A surface that sets hydrophobic side chains beside charged ones poses a double problem: a binder must cover the nonpolar groups without leaving the polar ones stripped of water and unpaired. This site, on a nucleotidyltransferase family protein from Cytophagaceae, combines a leucine- and methionine-rich patch, a strand open to hydrogen bonding and a helix bearing lysine and arginine.

Target sequence: MTGLILAAGASSRLGEAKQLLVYQGQSLLERSIRLAFSVCKEVQVCLGAEVDQSIRIIEKLQKEFPTLSFVQVEHWDKGMGESLAVGLKTIDFSKDVLVLLCDLPFLTSTHLKNLTSMANPNRAIVASFQGVNSPPVLIPTSLRPLFNRWSGDQGLGKFWRQNPMLCEIIHFSDKFRDVDVPEDREYWGI

Starting binder, a nanobody (VHH): EVKLVESGGGLVQPGGSLRLSCAASGFTFSKYDLGWYRQTPGKQRDLVADISSDGSIFYGDSVKGRFTISRDNTKNTVYLQMNSLKPEDTAVYYCARYDTTAFIERIYWGQGTQVTVSS

Computed backbone of the complex, before any changes:
């Protein structure tokens, strides 16, 4: 399977790019890349705003992880759905795709191992953290065509809710906390 | 403060009808998707129906053709018309507001209203 990290969003509410924030000595981008390689043989990163520093991080990590690559999303400001569609087009169509966000510091390799162990050729596997549905999401090859024209602010959460035959929800007991507003930086010590 | 207050539950005979209402406050009602869930003891909450801000509707298979969801944006209220009720429809019914981004969905819940279908 190939990991797909969505790191193309602007972080205007935080005043800087989320993927560059440092938690426990590593950027959130580096943490997410290392986390994805715990279960994936290949990792693709979608980049949008503030790409220069992100590219430097990726190029350094490519020395350790030769199958790490990135794509610059031209229309990243249209929303994360655009980044998903662009990222999927860069991945071998025969591969299942593990979708990750880079702003979830609580994620561990155990979460990814548990989620990917539930792989199903006909259903996406969607994480839920105390009732909050979020990436990680494992998309099987059979479902990838549904997202080829995914764009704008279309919500994957709504899509899974309205298409229960296309997904399975895996429940984790962890509390969901992302990095989105200044209060989250204080909570995480970032 | 987001508030969702359900009403209209009660005891009804099989084949009967009820109309649930959910009065909403503390947010711009017309901009949000809303739904109804139900829960029996010891089980997870099941999606019954939802209605999008653009008016698109989804029904769970067990209620399709019997239940109708609607919304009134001038009254900040979402409704569930329940017809041809069966004993298996007995549950606590919860109003839900979806807080959805491109990839993350959080649900805000009401307190629930009991529906009992019994002879």
């Amino acid at each position: 399977m190939t990991g797909l990290i969505l790191a193309a969003g602007a972080s205007s509410r935080l005043g800087e790019a989320k993927q560059l924030l440092v938690y426990q000595g590593q950027s959130l981008l580096e943490r997410s890349i290392r986390l994805a390689f715990s279960v994936c043989k290949e990792v693709q990163v979608c980049l949008g705003a503030e790409v220069d520093q992100s590219i430097r991080i990726i190029e350094k990590l490519q020395k350790e992880f030769p199958t790490l690559s990135f794509v610059q999303v031209e229309h990243w400001d249209k929303g994360m759905g655009e980044s998903l569609a662009v990222g999927l087009k860069t991945i071998d169509f025969s591969k299942d795709v593990l979708v990750l966000l880079c702003d979830l510091p609580f994620l561990t390799s155990t979460h990814l191992k548990n989620l990917t162990s539930m792989a199903n050729p006909n259903r996406a596997i969607v994480a839920s953290f105390q009732g909050v549905n979020s990436p990680p999401v494992l998309i099987p090859t059979s479902l990838r065509p549904l997202f080829n024209r995914w764009s704008g602010d279309q919500g994957l959460g709504k899509f899974w809710r309205q298409n229960p035959m296309l997904c399975e929800i895996i429940h984790f007991s962890d509390k969901f906390r992302d990095v989105d507003v200044p209060e989250d930086r204080e909570y995480w010590g970032i | 403060e987001v508030k969702l207050v359900e009403s209209g539950g009660g005891l009804v005979q099989p084949g009967g009808s009820l109309r649930l209402s959910c009065a909403a406050s503390g947010f711009t009602f017309s901009k949000y998707d809303l739904g109804w869930y139900r829960q029996t003891p010891g089980k997870q909450r099941d999606l019954v129906a939802d209605i999008s801000s653009d008016g698109s509707i989804f029904y769970g298979d067990s209620v399709k053709g019997r239940f109708t969801i609607s919304r009134d944006n001038t009254k900040n209220t979402v409704y569930l018309q329940m017809n041809s009720l069966k004993p298996e429809d007995t549950a606590v019914y919860y109003c839900a507001r979806y807080d959805t981004t491109a990839f993350i969905e959080r649900i805000y819940w009401g307190q629930g209203t009991q529906v009992t279908v019994s002879s």

Nothing here is measured; all structures and outcomes are predictions. Numbering runs sequentially along each chain and follows no antibody scheme.

At the outset, the binder's CDR3 loop meets the hydrophobic patch and the strand, while all three CDRs and the framework contact the basic helix. Each mutant is made from the working design, the best so far, and compared with it.

## D50S

Binder D50, in CDR2, forms a salt bridge with target R161 and a hydrogen bond with Q162. Were the binder to take on D50S, the predicted result would be essentially no change in binding.

Serine only grazes R161, while binder T100 gains contact with target K158. The salt bridge appears dispensable, perhaps because its attraction barely repays the cost of taking the charges out of water. The working design keeps D50.

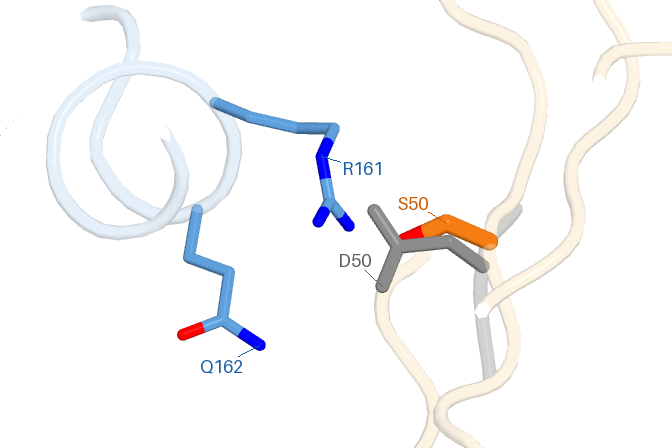
D50S beside target R161 and Q162, with the old side chain in gray, the new one in orange and target residues in blue. Only one of the repeated predictions is pictured each time, with dashes for its possible hydrogen bonds; the text counts only contacts that most of the models share.

## S52W

Binder S52, also in CDR2, hydrogen-bonds to target K158. Swap in S52W and the nanobody ends up a weaker binder in the model.

Tryptophan lies against target K158 and Q162, and binder R106 reaches target F176, but the hydrogen bond is gone. Added bulk seems a poor exchange for a polar partner to the lysine. S52 stays.

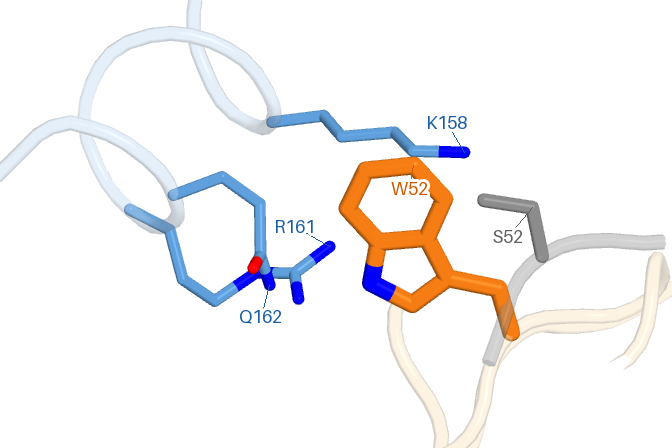
S52W with target K158, R161 and Q162.

## D50I

This mutant replaces binder D50, the partner of target R161 and Q162, with a branched hydrocarbon side chain. Under D50I, predicted binding to the target is far worse.

Isoleucine rests against R161, and binder framework residue L47 loses its contact with that arginine. Since serine is tolerated, lost charge alone cannot explain the result. More likely, isoleucine screens the arginine from water while offering no polar partner. D50 is retained.

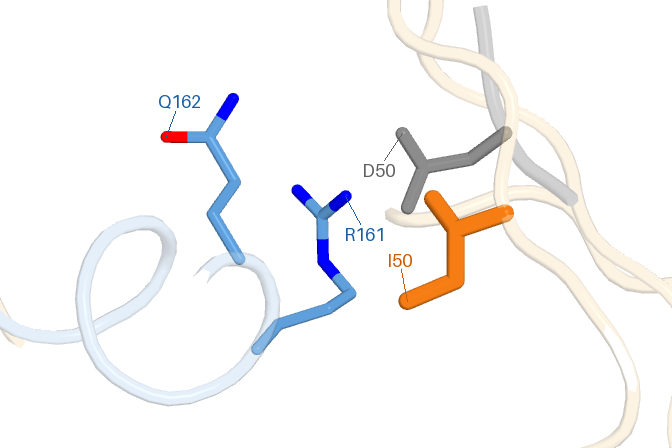
D50I with target R161 and Q162.

## I104Q

Binder I104, in CDR3, makes nonpolar contact with target L101 and F176. Our model suggests that I104Q enhances recognition of the target.

Glutamine leaves L101, keeps F176, and meets target V132 and S134, hydrogen-bonding to the serine. Elsewhere, binder T100 gains target G157 and K158, and binder F103 loses target L84. Glutamine probably suits this boundary between patch and strand because its methylenes can pack while its amide finds a partner. Q104 enters the working design.

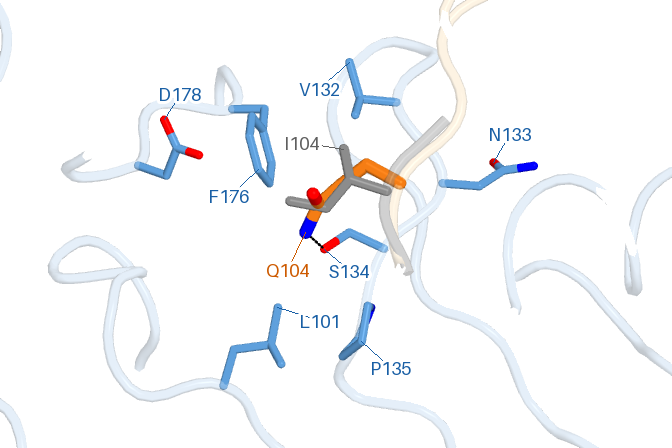
I104Q among target residues including L101, V132, S134 and F176.

## R106I

Binder R106, in CDR3, leans on target V132. Were the binder to take on R106I, the expected result would be reduced binding.

Isoleucine still touches V132, but binder T100 parts from target G157 and K158. A side chain that branches next to the backbone may constrain the loop unfavorably. The substitution is dropped.

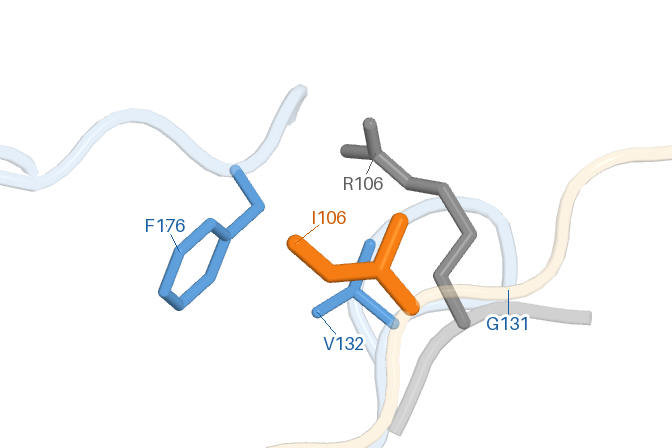
R106I with target G131, V132 and F176.

## R106L

Leucine, an isomer of isoleucine, now replaces binder R106 against target V132. Swap in R106L and the nanobody is predicted to bind much like the working design.

The V132 contact persists and binder F103 regains target L84, while binder A102 loses target M80. Binder T100 sheds the same contacts as with isoleucine, so their loss alone does not explain that mutant's decline. Shape seems to matter more than charge here. R106 remains.

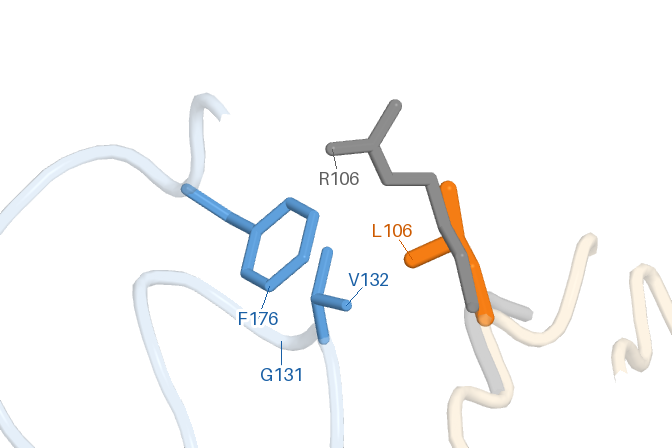
R106L with target G131, V132 and F176.

## R106W

This substitution puts a broad, rigid ring system where binder R106 meets target V132. Under R106W, modelled binding is worse.

Tryptophan touches both V132 and F176, and binder F58 gains target P164. However, binder T100 loses target G157, and binder A102 loses target M80. Accommodating the indole may shift the rest of CDR3 at a net cost. The working design is unchanged.

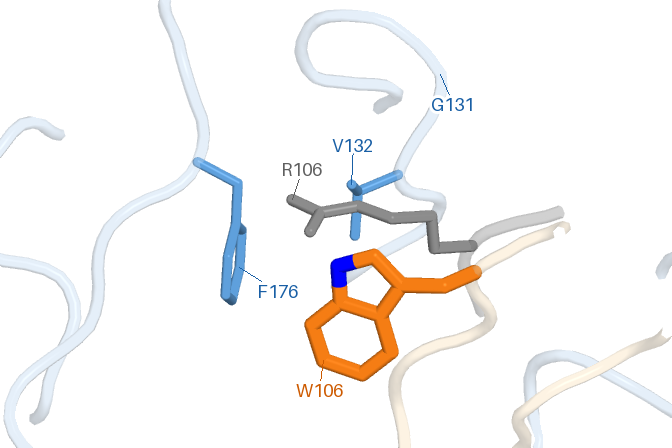
R106W with target G131, V132 and F176.

## R106S

Here the long side chain of binder R106, beside target V132, gives way to a short polar one. Our model suggests that R106S has little effect on recognition.

Even serine reaches V132. Binder A102 gains a backbone hydrogen bond to target G157, while binder L47 loses target R161, and binder D50 and F58 lose target Q162. Position 106 evidently needs neither length nor charge, though arginine is carried forward.

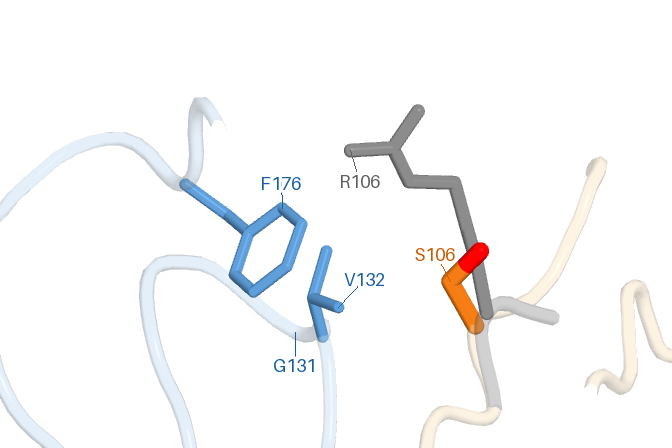
R106S with target G131, V132 and F176.

## F103V

Binder F103, in CDR3, sits against the hydrophobic target residues L6, M80, L101 and P135. Were the binder to take on F103V, computed binding would stay about the same.

Valine keeps all of these but L6. Binder T100 loses target G157 and K158, and binder Q104 loses target V132. A smaller nonpolar group apparently covers enough of the patch, but with no gain, F103 stays.

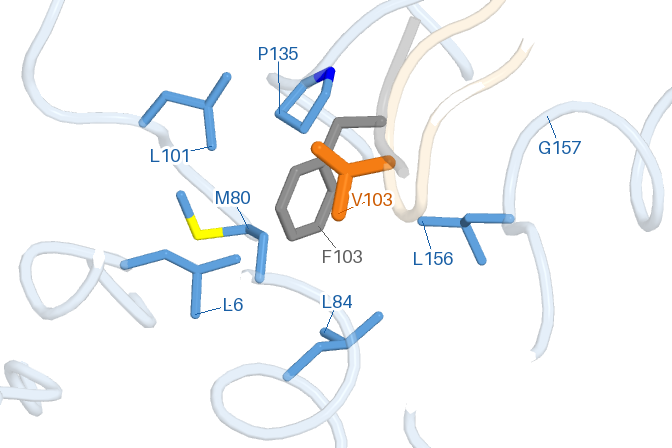
F103V among target residues including L6, M80, L101 and P135.

## I107N

Binder I107, late in CDR3, only brushes target G131. Swap in I107N and the nanobody ends up with weaker predicted binding.

Asparagine makes no lasting target contact, and binder T100 loses target G157 and K158. The contacts explain little; isoleucine may help support the loop's own conformation. I107 is kept.

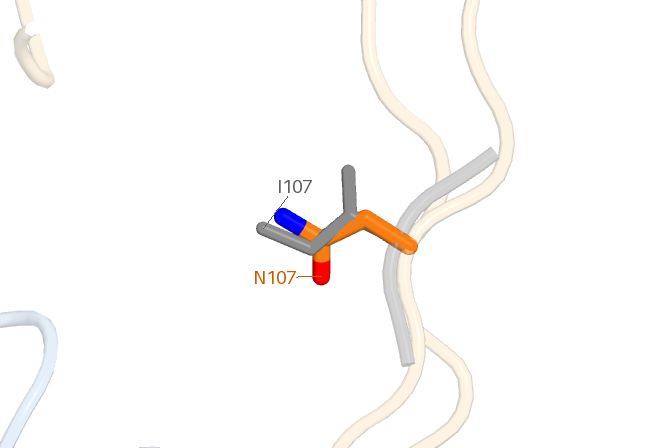
I107N, with no target residue near enough to be drawn.

## A102F

Binder A102, in CDR3, touches target M80 and shares a backbone hydrogen bond with target L156. Under A102F, predicted binding to the target is better.

Phenylalanine preserves both interactions and spreads over target G81, W150, Q154, G155 and L156, although binder T100 loses target G157 and K158. The ring probably fills space that a methyl group leaves empty, with the glycines allowing close approach to the backbone. F102 joins Q104 in the working design.

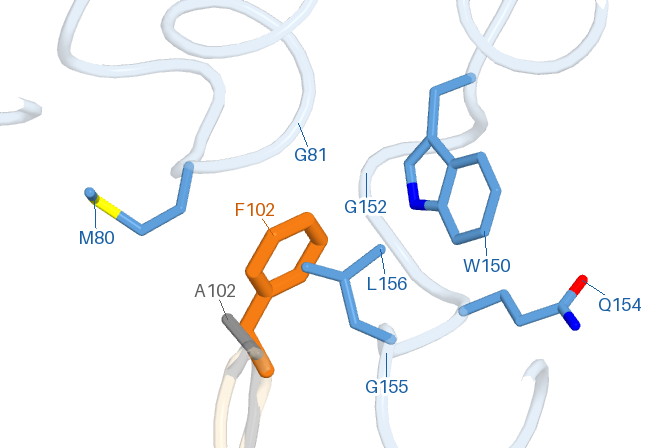
A102F among target residues including M80, G81, W150 and L156.

## D33G

Binder D33, in CDR1, forms salt bridges with target K158 and R161 in the starting complex, but now only skims K158. Our model suggests that D33G leaves recognition essentially unaffected.

Glycine has no persistent contact with the target, and there is presumably little to lose from so marginal an interaction. D33 remains.

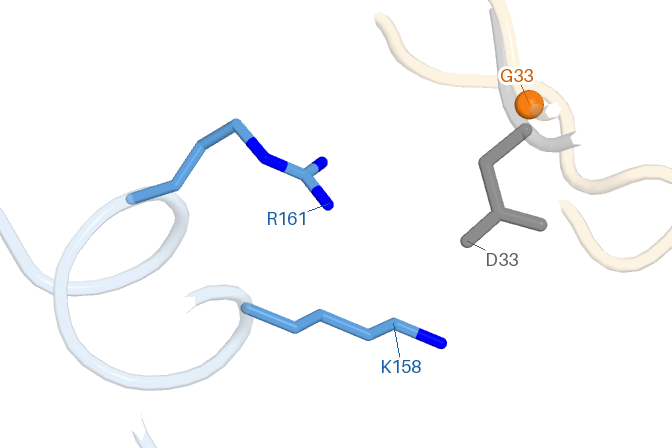
D33G with target K158 and R161.

## Y98F

Binder Y98, near the start of CDR3, lies against target R161. Were the binder to take on Y98F, the predicted result would be an improvement in binding.

The ring still meets R161, and binder D33 recovers its salt bridge to that arginine. Removing the hydroxyl may spare a desolvation cost or let the arginine settle better among its partners. F98 is carried forward.

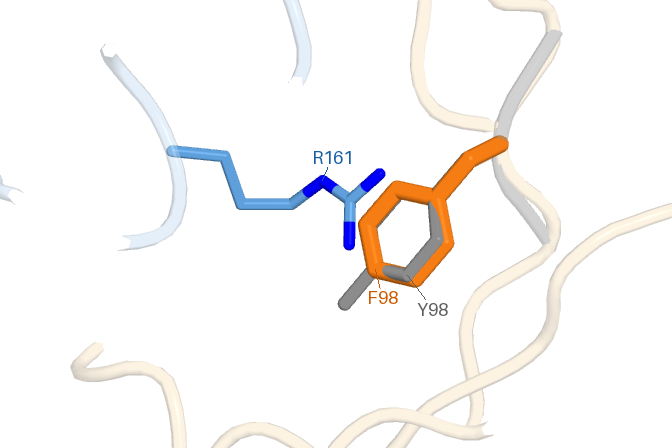
Y98F with target R161.

## E105N

Binder E105, in CDR3, makes a backbone hydrogen bond with target N133, contacts G157 and R161, and forms a salt bridge with the latter. Swap in E105N and the nanobody is expected to be a weaker binder.

Asparagine keeps the backbone bond and the packing, but offers R161 only a neutral hydrogen bond. New hydrogen bonds from binder T100 to R161, and between the backbones of binder F102 and target G157, do not compensate. Glutamate's charge, and perhaps its reach, seem to matter, and E105 stays.

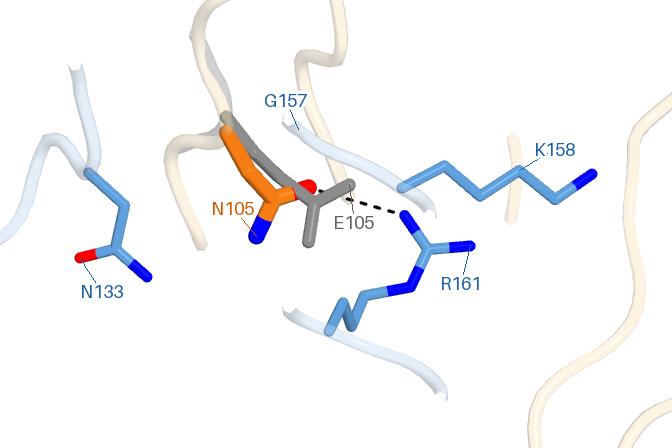
E105N with target N133, G157, K158 and R161.

## F102Y

Binder F102 now contacts target M80, G81, L84, W150, G155 and L156, with a backbone hydrogen bond to L156. Under F102Y, modelled binding is about the same.

Tyrosine gives up packing against L84, W150 and L156, but gains target G152 and a further backbone hydrogen bond, to G157. These changes plausibly offset each other. F102 is retained.

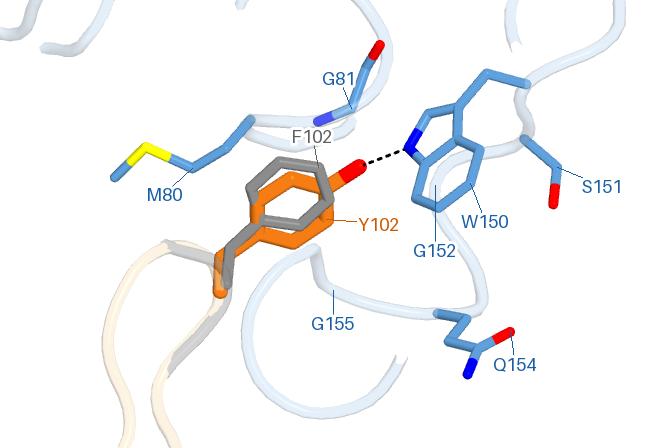
F102Y among target residues including M80, W150, G152 and G155.

## What the site asks of a binder

The best design overall is Y98F/A102F/I104Q. It is predicted to bind far better than the start, and its interface is modelled with confidence.

Final sequence: EVKLVESGGGLVQPGGSLRLSCAASGFTFSKYDLGWYRQTPGKQRDLVADISSDGSIFYGDSVKGRFTISRDNTKNTVYLQMNSLKPEDTAVYYCARFDTTFFQERIYWGQGTQVTVSS

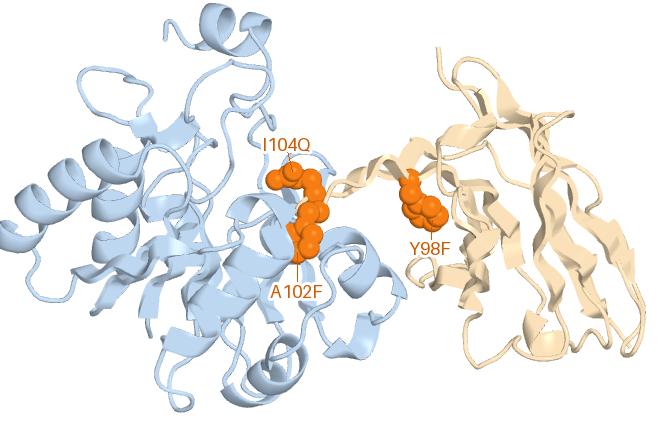
The final complex, with the target in pale blue, the binder in pale orange and the side chains that differ from the start as orange spheres.

The predictions favor an interface carried mainly by CDR3. On the hydrophobic patch, they favor an aromatic ring at binder position 102, next to a nonpolar residue at 103, where phenylalanine and valine both serve. Toward the strand they prefer glutamine at 104, which can both pack and hydrogen-bond to target S134. Around target R161, they favor phenylalanine over tyrosine at binder position 98 and a negatively charged glutamate at 105.

Not every charge counts equally: binder D33, D50 and R106 can each give way to a small neutral residue at little predicted cost. The substitutions to avoid are isoleucine at 50 above all, tryptophan at 52, isoleucine or tryptophan at 106, and asparagine at 105 or 107. In these models, added hydrophobic bulk pays beside target M80 and W150, whereas CDR2 positions 50 and 52, facing the basic helix, are better left small and polar.